The starting design was a 69-residue minibinder of three helices, set against an RNA polymerase sigma factor from Bacillota.

Target sequence: MDFEEIYRAYFKDVYRYVCGLSADAVIAEEVTQESFAKALKAVDRFDGRTDVRAWLFSIAKNTYYSHCRKKKESVMEDTVVTDVSLSERLVDKETAFFIHQYLHNMDEPYKEVFYLRVFGELPFKKIGLLFGKSDDWARVTYYRAKKQIMAYMEEMER

Starting design: PSPFVRFFLSVLRALDARRRRILASADGSEEALEEFEDEEARIIRSTLFFAFALGGFSSAFQELAREEQ

The binder's first helix laid V5, F8, L9 and L12 along the target helix bearing M150, M153 and E157. Its second helix placed I44, R45 and L48 against the target's F114, V118 and F119, with salt bridges nearby, and its third reached the target's Y15 and R16. All structures and outcomes here were computed, and none was checked by experiment. Each step was made on the best design so far, the working design, and compared with it.

The first step was A14→S, at a first-helix alanine that rested on the target's L40 and K41. With this change, predicted binding held about steady, and it was not kept. Serine still touched L40 but left K41, suggesting that either small side chain fitted here.

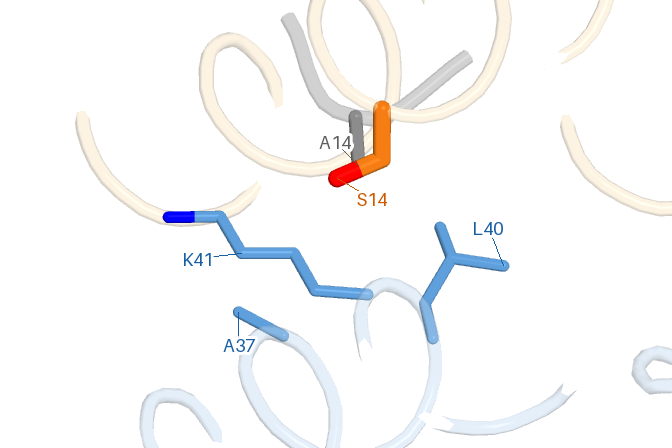
A14→S, with the old side chain in gray, the new one in orange, and target residues A37, L40 and K41 in blue. Only one of the repeated predictions is pictured each time, with dashes for its possible hydrogen bonds; the text counts only contacts that most of the models share.

In R19→L/R42→W/F57→L/S59→R, the old R19 touched target Y143, R42 formed a salt bridge with target D2 and touched E4, and F57 met target Q33. S59 had no regular partner. Once these changes were built in, the target was predicted to find the binder a looser partner, and they were dropped. L19 still reached Y143, but the other new residues held no contacts, and the binder shifted. Trading a charge pair for an unengaged tryptophan may have contributed.

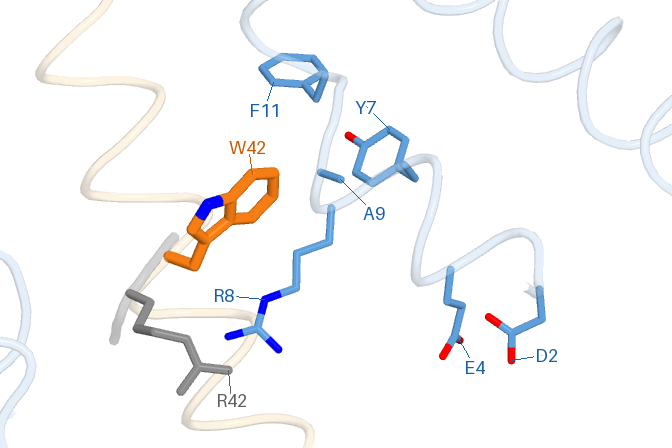
R42→W near target residues D2, E4 and Y7.

S2→N/D38→Y replaced a serine that hydrogen-bonded to target D92 and a second-helix aspartate paired with target R117. It seemed to leave modelled affinity largely intact and was not kept. N2 bonded to target T95 instead, while Y38 only grazed R117. A new salt bridge from binder R42 to target E4 may have offset the lost one.

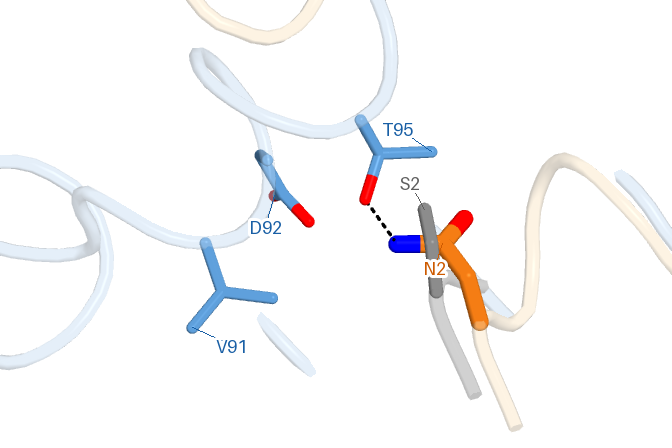
S2→N near target residues V91, D92 and T95.

L54→E altered a second-helix leucine with no lasting target contact. What it did, basically, was boost predicted binding, and it entered the working design. The glutamate found no partner either, so the contacts did not explain the gain.

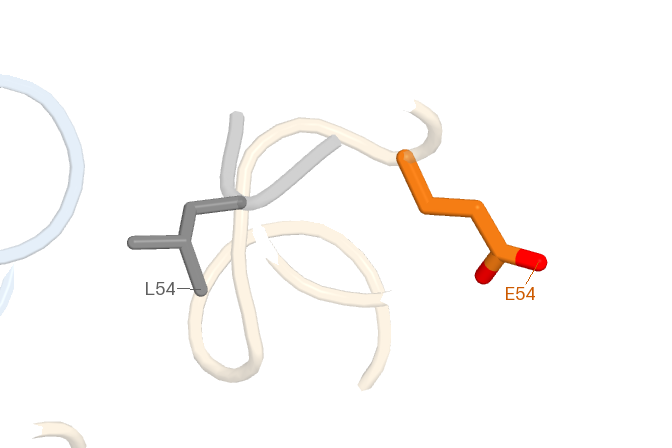
L54→E, with the old binder laid onto the new pose and no target residue close enough to draw.

A14→S/F52→Y revisited the alanine on target L40 and K41, along with a second-helix phenylalanine lying against target A96, I99, H100 and L103. The pair was roughly neutral for computed binding and was set aside. S14 retained both neighbours, and Y52 lay against target F97 and H100. Binder E40 moved from target K146 to Y143, and such exchanges may have balanced out.

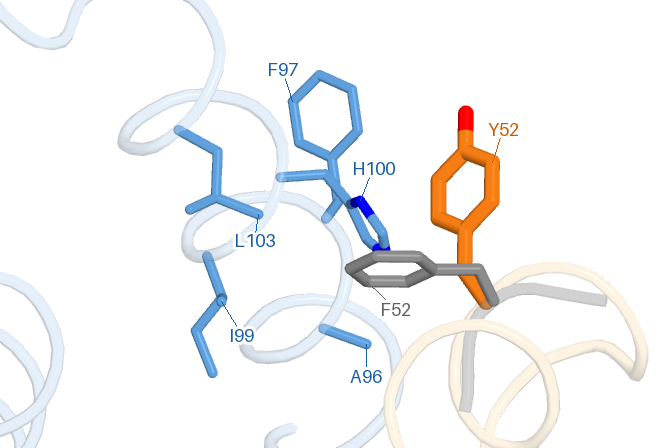
F52→Y among target residues A96, F97, I99, H100 and L103.

Next came F4→P/V5→S/F49→Y/A51→I. F4 had touched target I99, V5 target M153, M156 and E157, and A51 target A96, while F49 had no stable partner. With these changes, predicted binding improved, and all were carried forward. P4 met target D92, S5 brushed target T95 and M153, Y49 remained free, and I51 stayed on A96. Binder F8 and L48 also reached target I149 and L103, respectively. The hydrophobic face may have seated better, though no single change could be credited.

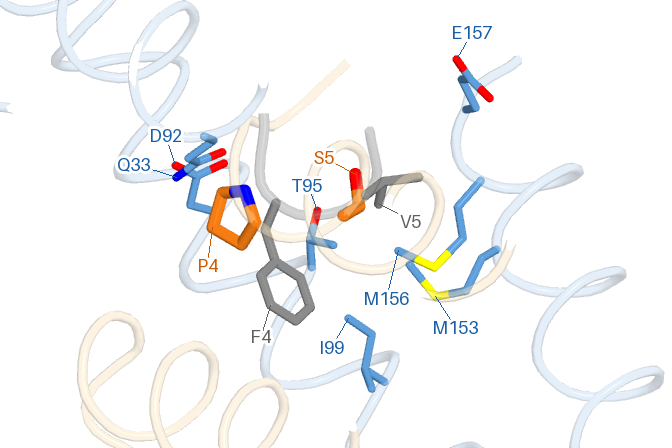
F4→P/V5→S near target residues D92, T95, I99, M153, M156 and E157.

P4→H/S5→A returned to the proline on target D92 and the serine brushing target T95 and M153. With the pair engineered in, the target was expected to find the binder a tighter partner, and this became the working design. H4 made hydrogen bonds with D92, including one through its own backbone, while A5 kept the same faint contacts. Proline has no hydrogen-bond donor in its backbone or side chain, so the new bonds were a plausible contribution.

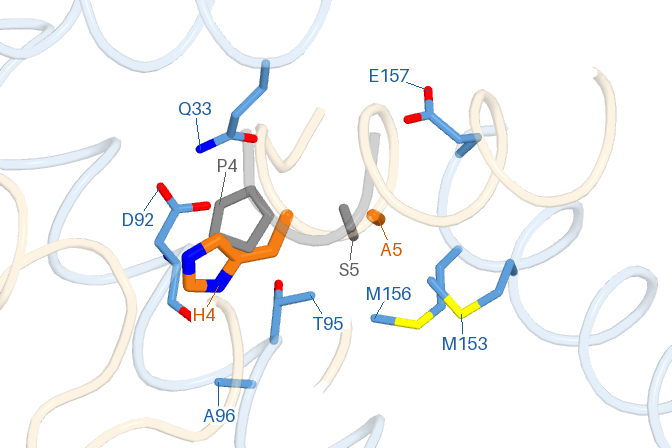
P4→H/S5→A near target residues D92, T95 and M153.

In S2→D/L12→V/S46→H/L48→Y, the old S2 and S46 hydrogen-bonded to target D92 and E4, respectively. L12 rested on target M150, and L48 sat among target L103, F114 and F119. The set seemed to diminish predicted affinity sharply and was discarded. The binder could not be placed reliably, so no new contacts could be read. A bulky, polar-tipped tyrosine in the leucine's hydrophobic site was one possible cause, and an aspartate beside the acidic D92 was another.

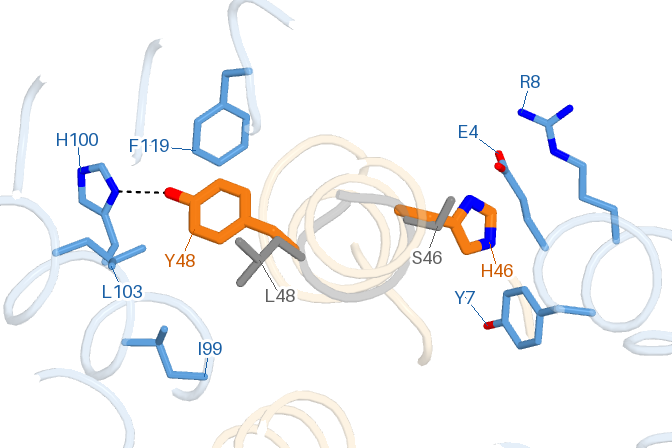
S46→H/L48→Y with target residues E4, Y7, L103 and F119.

P1→S/A17→R/S46→G/F52→Y changed a proline that grazed target E157, an alanine without a partner, the serine bonded to target E4, and the phenylalanine on target I99, H100 and L103. Its basic effect was to boost computed binding, and it was kept. S1 hydrogen-bonded to E157 and Y52 to H100, while R17 and G46 held no contacts. Binder E67 also paired with target K12. The new polar contacts may have helped together, since F52→Y had brought no gain alongside A14→S. The bond to E4 was apparently dispensable.

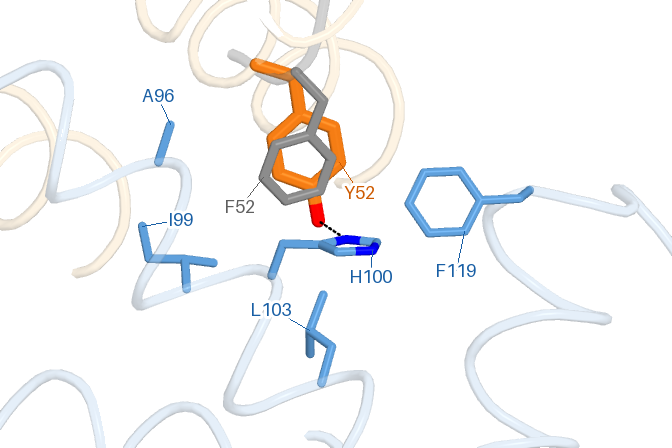
F52→Y beside target residues I99, H100 and L103.

D16→E/E68→D lengthened a first-helix acid that paired with target K147 and touched M150, and shortened a third-helix acid paired with target R16. It was about neutral for predicted binding and was not adopted. The binder shifted, E16 hydrogen-bonded to target Y143, and D68 had no regular partner. Both salt bridges went, as did that from binder E67 to target K12, suggesting that these pairs contributed little or were compensated.

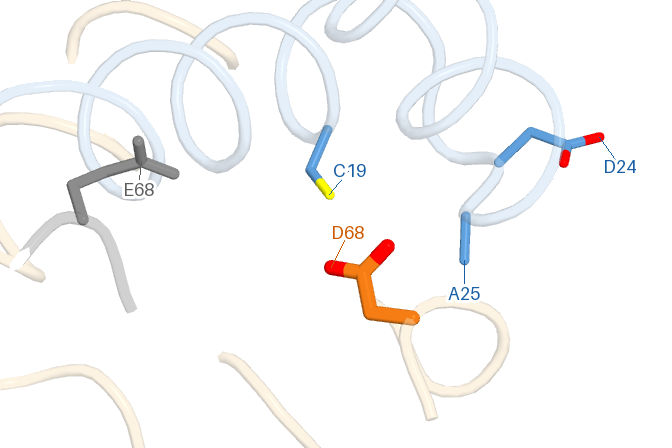
E68→D near target residues C19, D24 and A25, with the old binder laid onto the new pose.

P3→R/Y49→F replaced an unengaged proline at the start of the first helix and a tyrosine that by then lay on target F119. With this pair, modelled binding improved, and both were carried forward. R3 formed salt bridges with target E88 and D92, while F49 stayed on F119 without needing a hydroxyl. A positive charge at this acidic patch was a likely benefit, even with binder E54 now close to D92, but it was not tested alone.

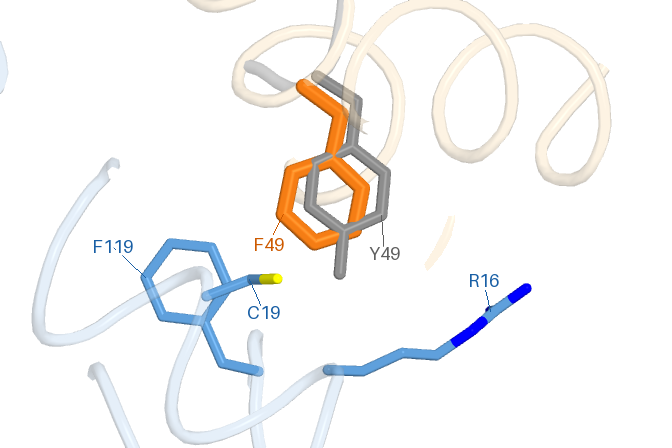
Y49→F near target residues R16, C19 and F119, with the old binder laid onto the new pose.

E34→L/R45→K altered the second helix. E34 had no consistent contact, whereas R45 lay along target V118, F119 and E121, bonding to the V118 backbone and pairing with E121. Given these changes, the target was predicted to find the binder a looser partner, so the working design stood. In a shifted pose, L34 just reached target R139. K45 kept the salt bridge but lost F119 and the backbone bond, suggesting that arginine's broad guanidinium group supplied more than charge.

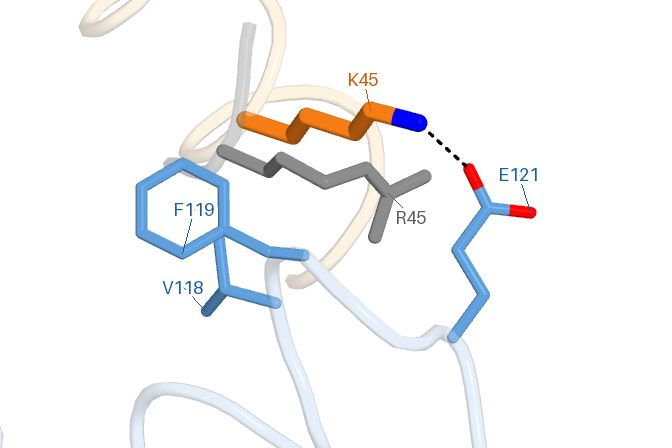
R45→K beside target residues V118, F119 and E121, with the old binder laid onto the new pose.

L48→I/F61→L changed the leucine among target L103, F114 and F119, and a third-helix phenylalanine that had come to rest on target C19, A23 and D24. It seemed to diminish computed affinity greatly and was dropped. I48 no longer reached L103, L61 held no contact, and the binder moved, taking its Y52 and F57 off A23 and its L64 off C19. Both replacements were still hydrophobic, so shape and reach probably mattered at one or both sites.

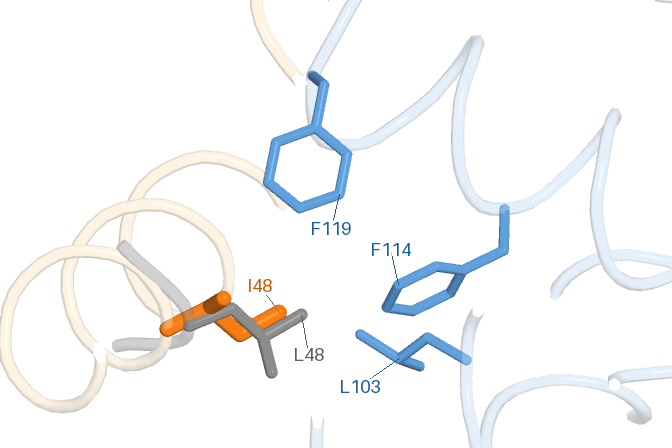
L48→I among target residues L103, F114 and F119, with the old binder laid onto the new pose.

D16→E/E68→D was then tried on the newer working design, where D16 paired with target K147 and E68 only skimmed target R16. What it did, basically, was leave predicted binding as it was, and it was not kept. The pose moved, E16 bonded to target Y143, and D68 sat near the like-charged target E121. Side-chain length appeared to matter little for these acids.

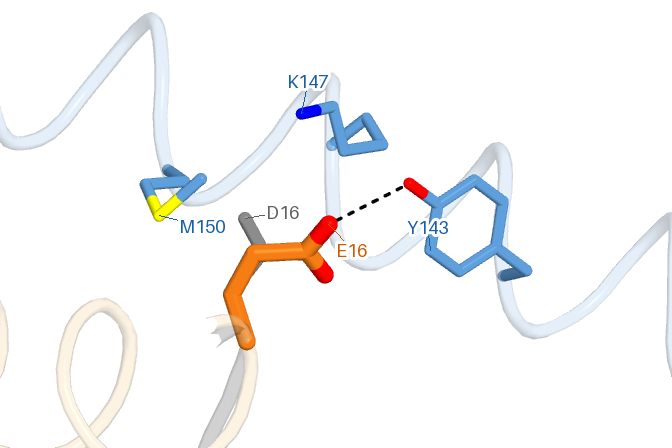
D16→E near target residues Y143, K147 and M150, with the old binder laid onto the new pose.

In F7→L/G55→A, the first-helix phenylalanine no longer had a regular target contact, and the second-helix glycine lightly touched target D92, K93 and A96. The pair was favorable for predicted binding and joined the working design. Neither position changed partners. Elsewhere, binder R45 settled against target R16, while binder H4 lost a hydrogen bond to D92 and binder E54 drew away from that acid. Less repulsion, or alanine's greater helix preference, may have helped, but the contacts gave no clear answer.

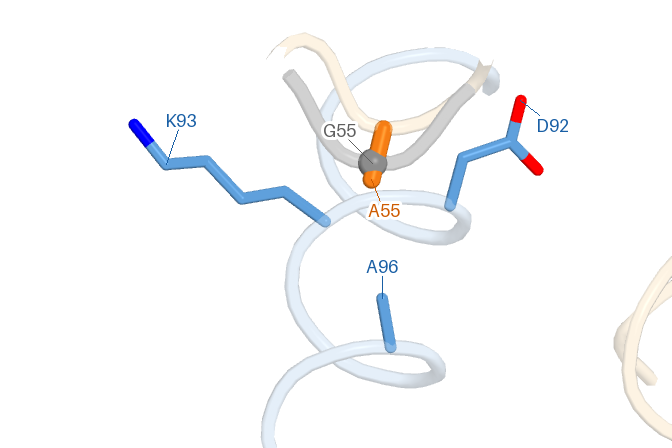
G55→A beside target residues D92, K93 and A96.

F49→D/F57→M replaced a ring lying on target R16, C19 and F119, and another, in the loop after the second helix, on target A23, A96 and F97. With these changes, modelled binding weakened, and they were set aside. D49 only brushed F119, and M57 touched target A96 and H100. As the binder shifted, its R45 lost the bond to the target's V118 backbone. A short, charged aspartate probably covered this largely nonpolar patch poorly, though the methionine may have shared the cost.

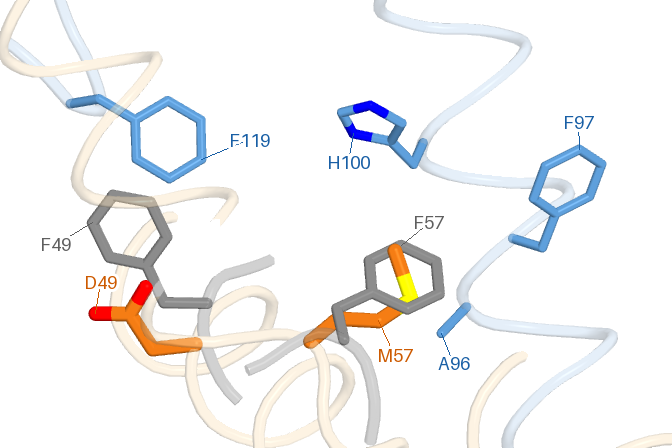
F49→D/F57→M near target residues A96, F97, H100 and F119, with the old binder laid onto the new pose.

L9→Y/E40→I changed a first-helix leucine on target M153, E154 and E157, and a second-helix glutamate paired with target K146. With both built in, the target was expected to find the binder a far looser partner, and neither was kept. No trustworthy placement emerged. Crowding by the tyrosine or loss of the charge pair could have been responsible.

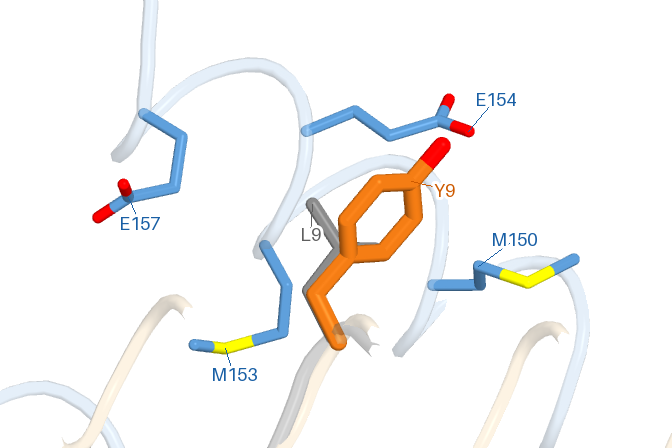
L9→Y with target residues M150, M153, E154 and E157, shown in the earlier design's pose.

A5→R/E37→M replaced an alanine on target M156 and E157, and a glutamate that paired with target R139, touched F124 and bonded through its backbone to R117. It seemed to diminish predicted affinity and was dropped. R5 gained a salt bridge to E157. M37 kept the backbone bond and lay on target F124 and Y142 but lost R139, and binder I51 came off target I99. The new charge pair apparently did not repay those losses.

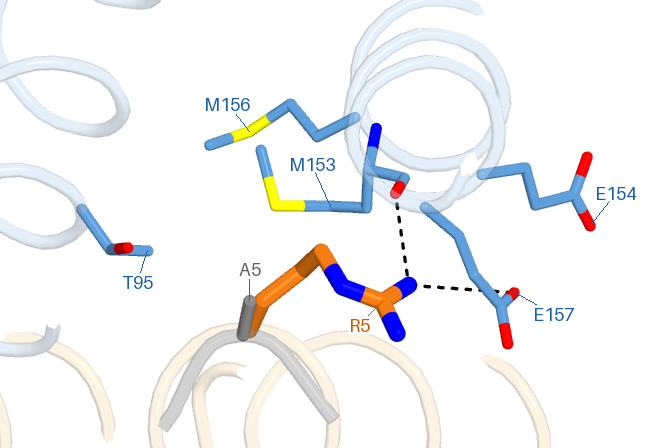
A5→R near target residues M153, M156 and E157.

The best design overall was the one left by F7→L/G55→A. It had a confidently modelled interface and was predicted to bind far better than the start, from which it differed by P1→S/P3→R/F4→H/V5→A/F7→L/A17→R/S46→G/A51→I/F52→Y/L54→E/G55→A.

Final design: SSRHARLFLSVLRALDRRRRRILASADGSEEALEEFEDEEARIIRGTLFFIYAEAGFSSAFQELAREEQ

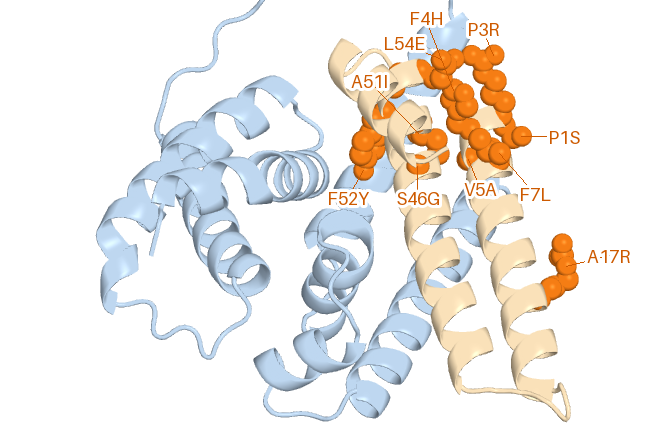
The whole final complex, with the target in pale blue, the binder in pale orange, and side chains that differ from the start as orange spheres.

For this target, the predictions favored a closely fitted hydrophobic centre. Binder L48 sat on target L103, F114 and F119, with aromatic rings at binder positions 49, 52, 57 and 61 covering target F119, H100, F97, A23 and C19. Binder F8, L9 and L12 extended that face along target M150 and M153.

Around the centre, they favored complementary polar groups: glutamates at binder positions 37 and 40 for target R139 and K146, and arginine at 45 for target E121 and the V118 backbone. Near the binder's N-terminus, the preferred designs carried hydrogen-bond donors and an arginine at 3 facing target E88 and D92. Binder positions 14, 16, 38 and 68 tolerated the replacements tried.

The predictions argued against reshaping binder L48, giving up the rings at 49, 57 or 61, putting tyrosine at 9 or lysine at 45, and making 37 or 40 nonpolar. Each of those changes came with others, so its individual cost remained an inference.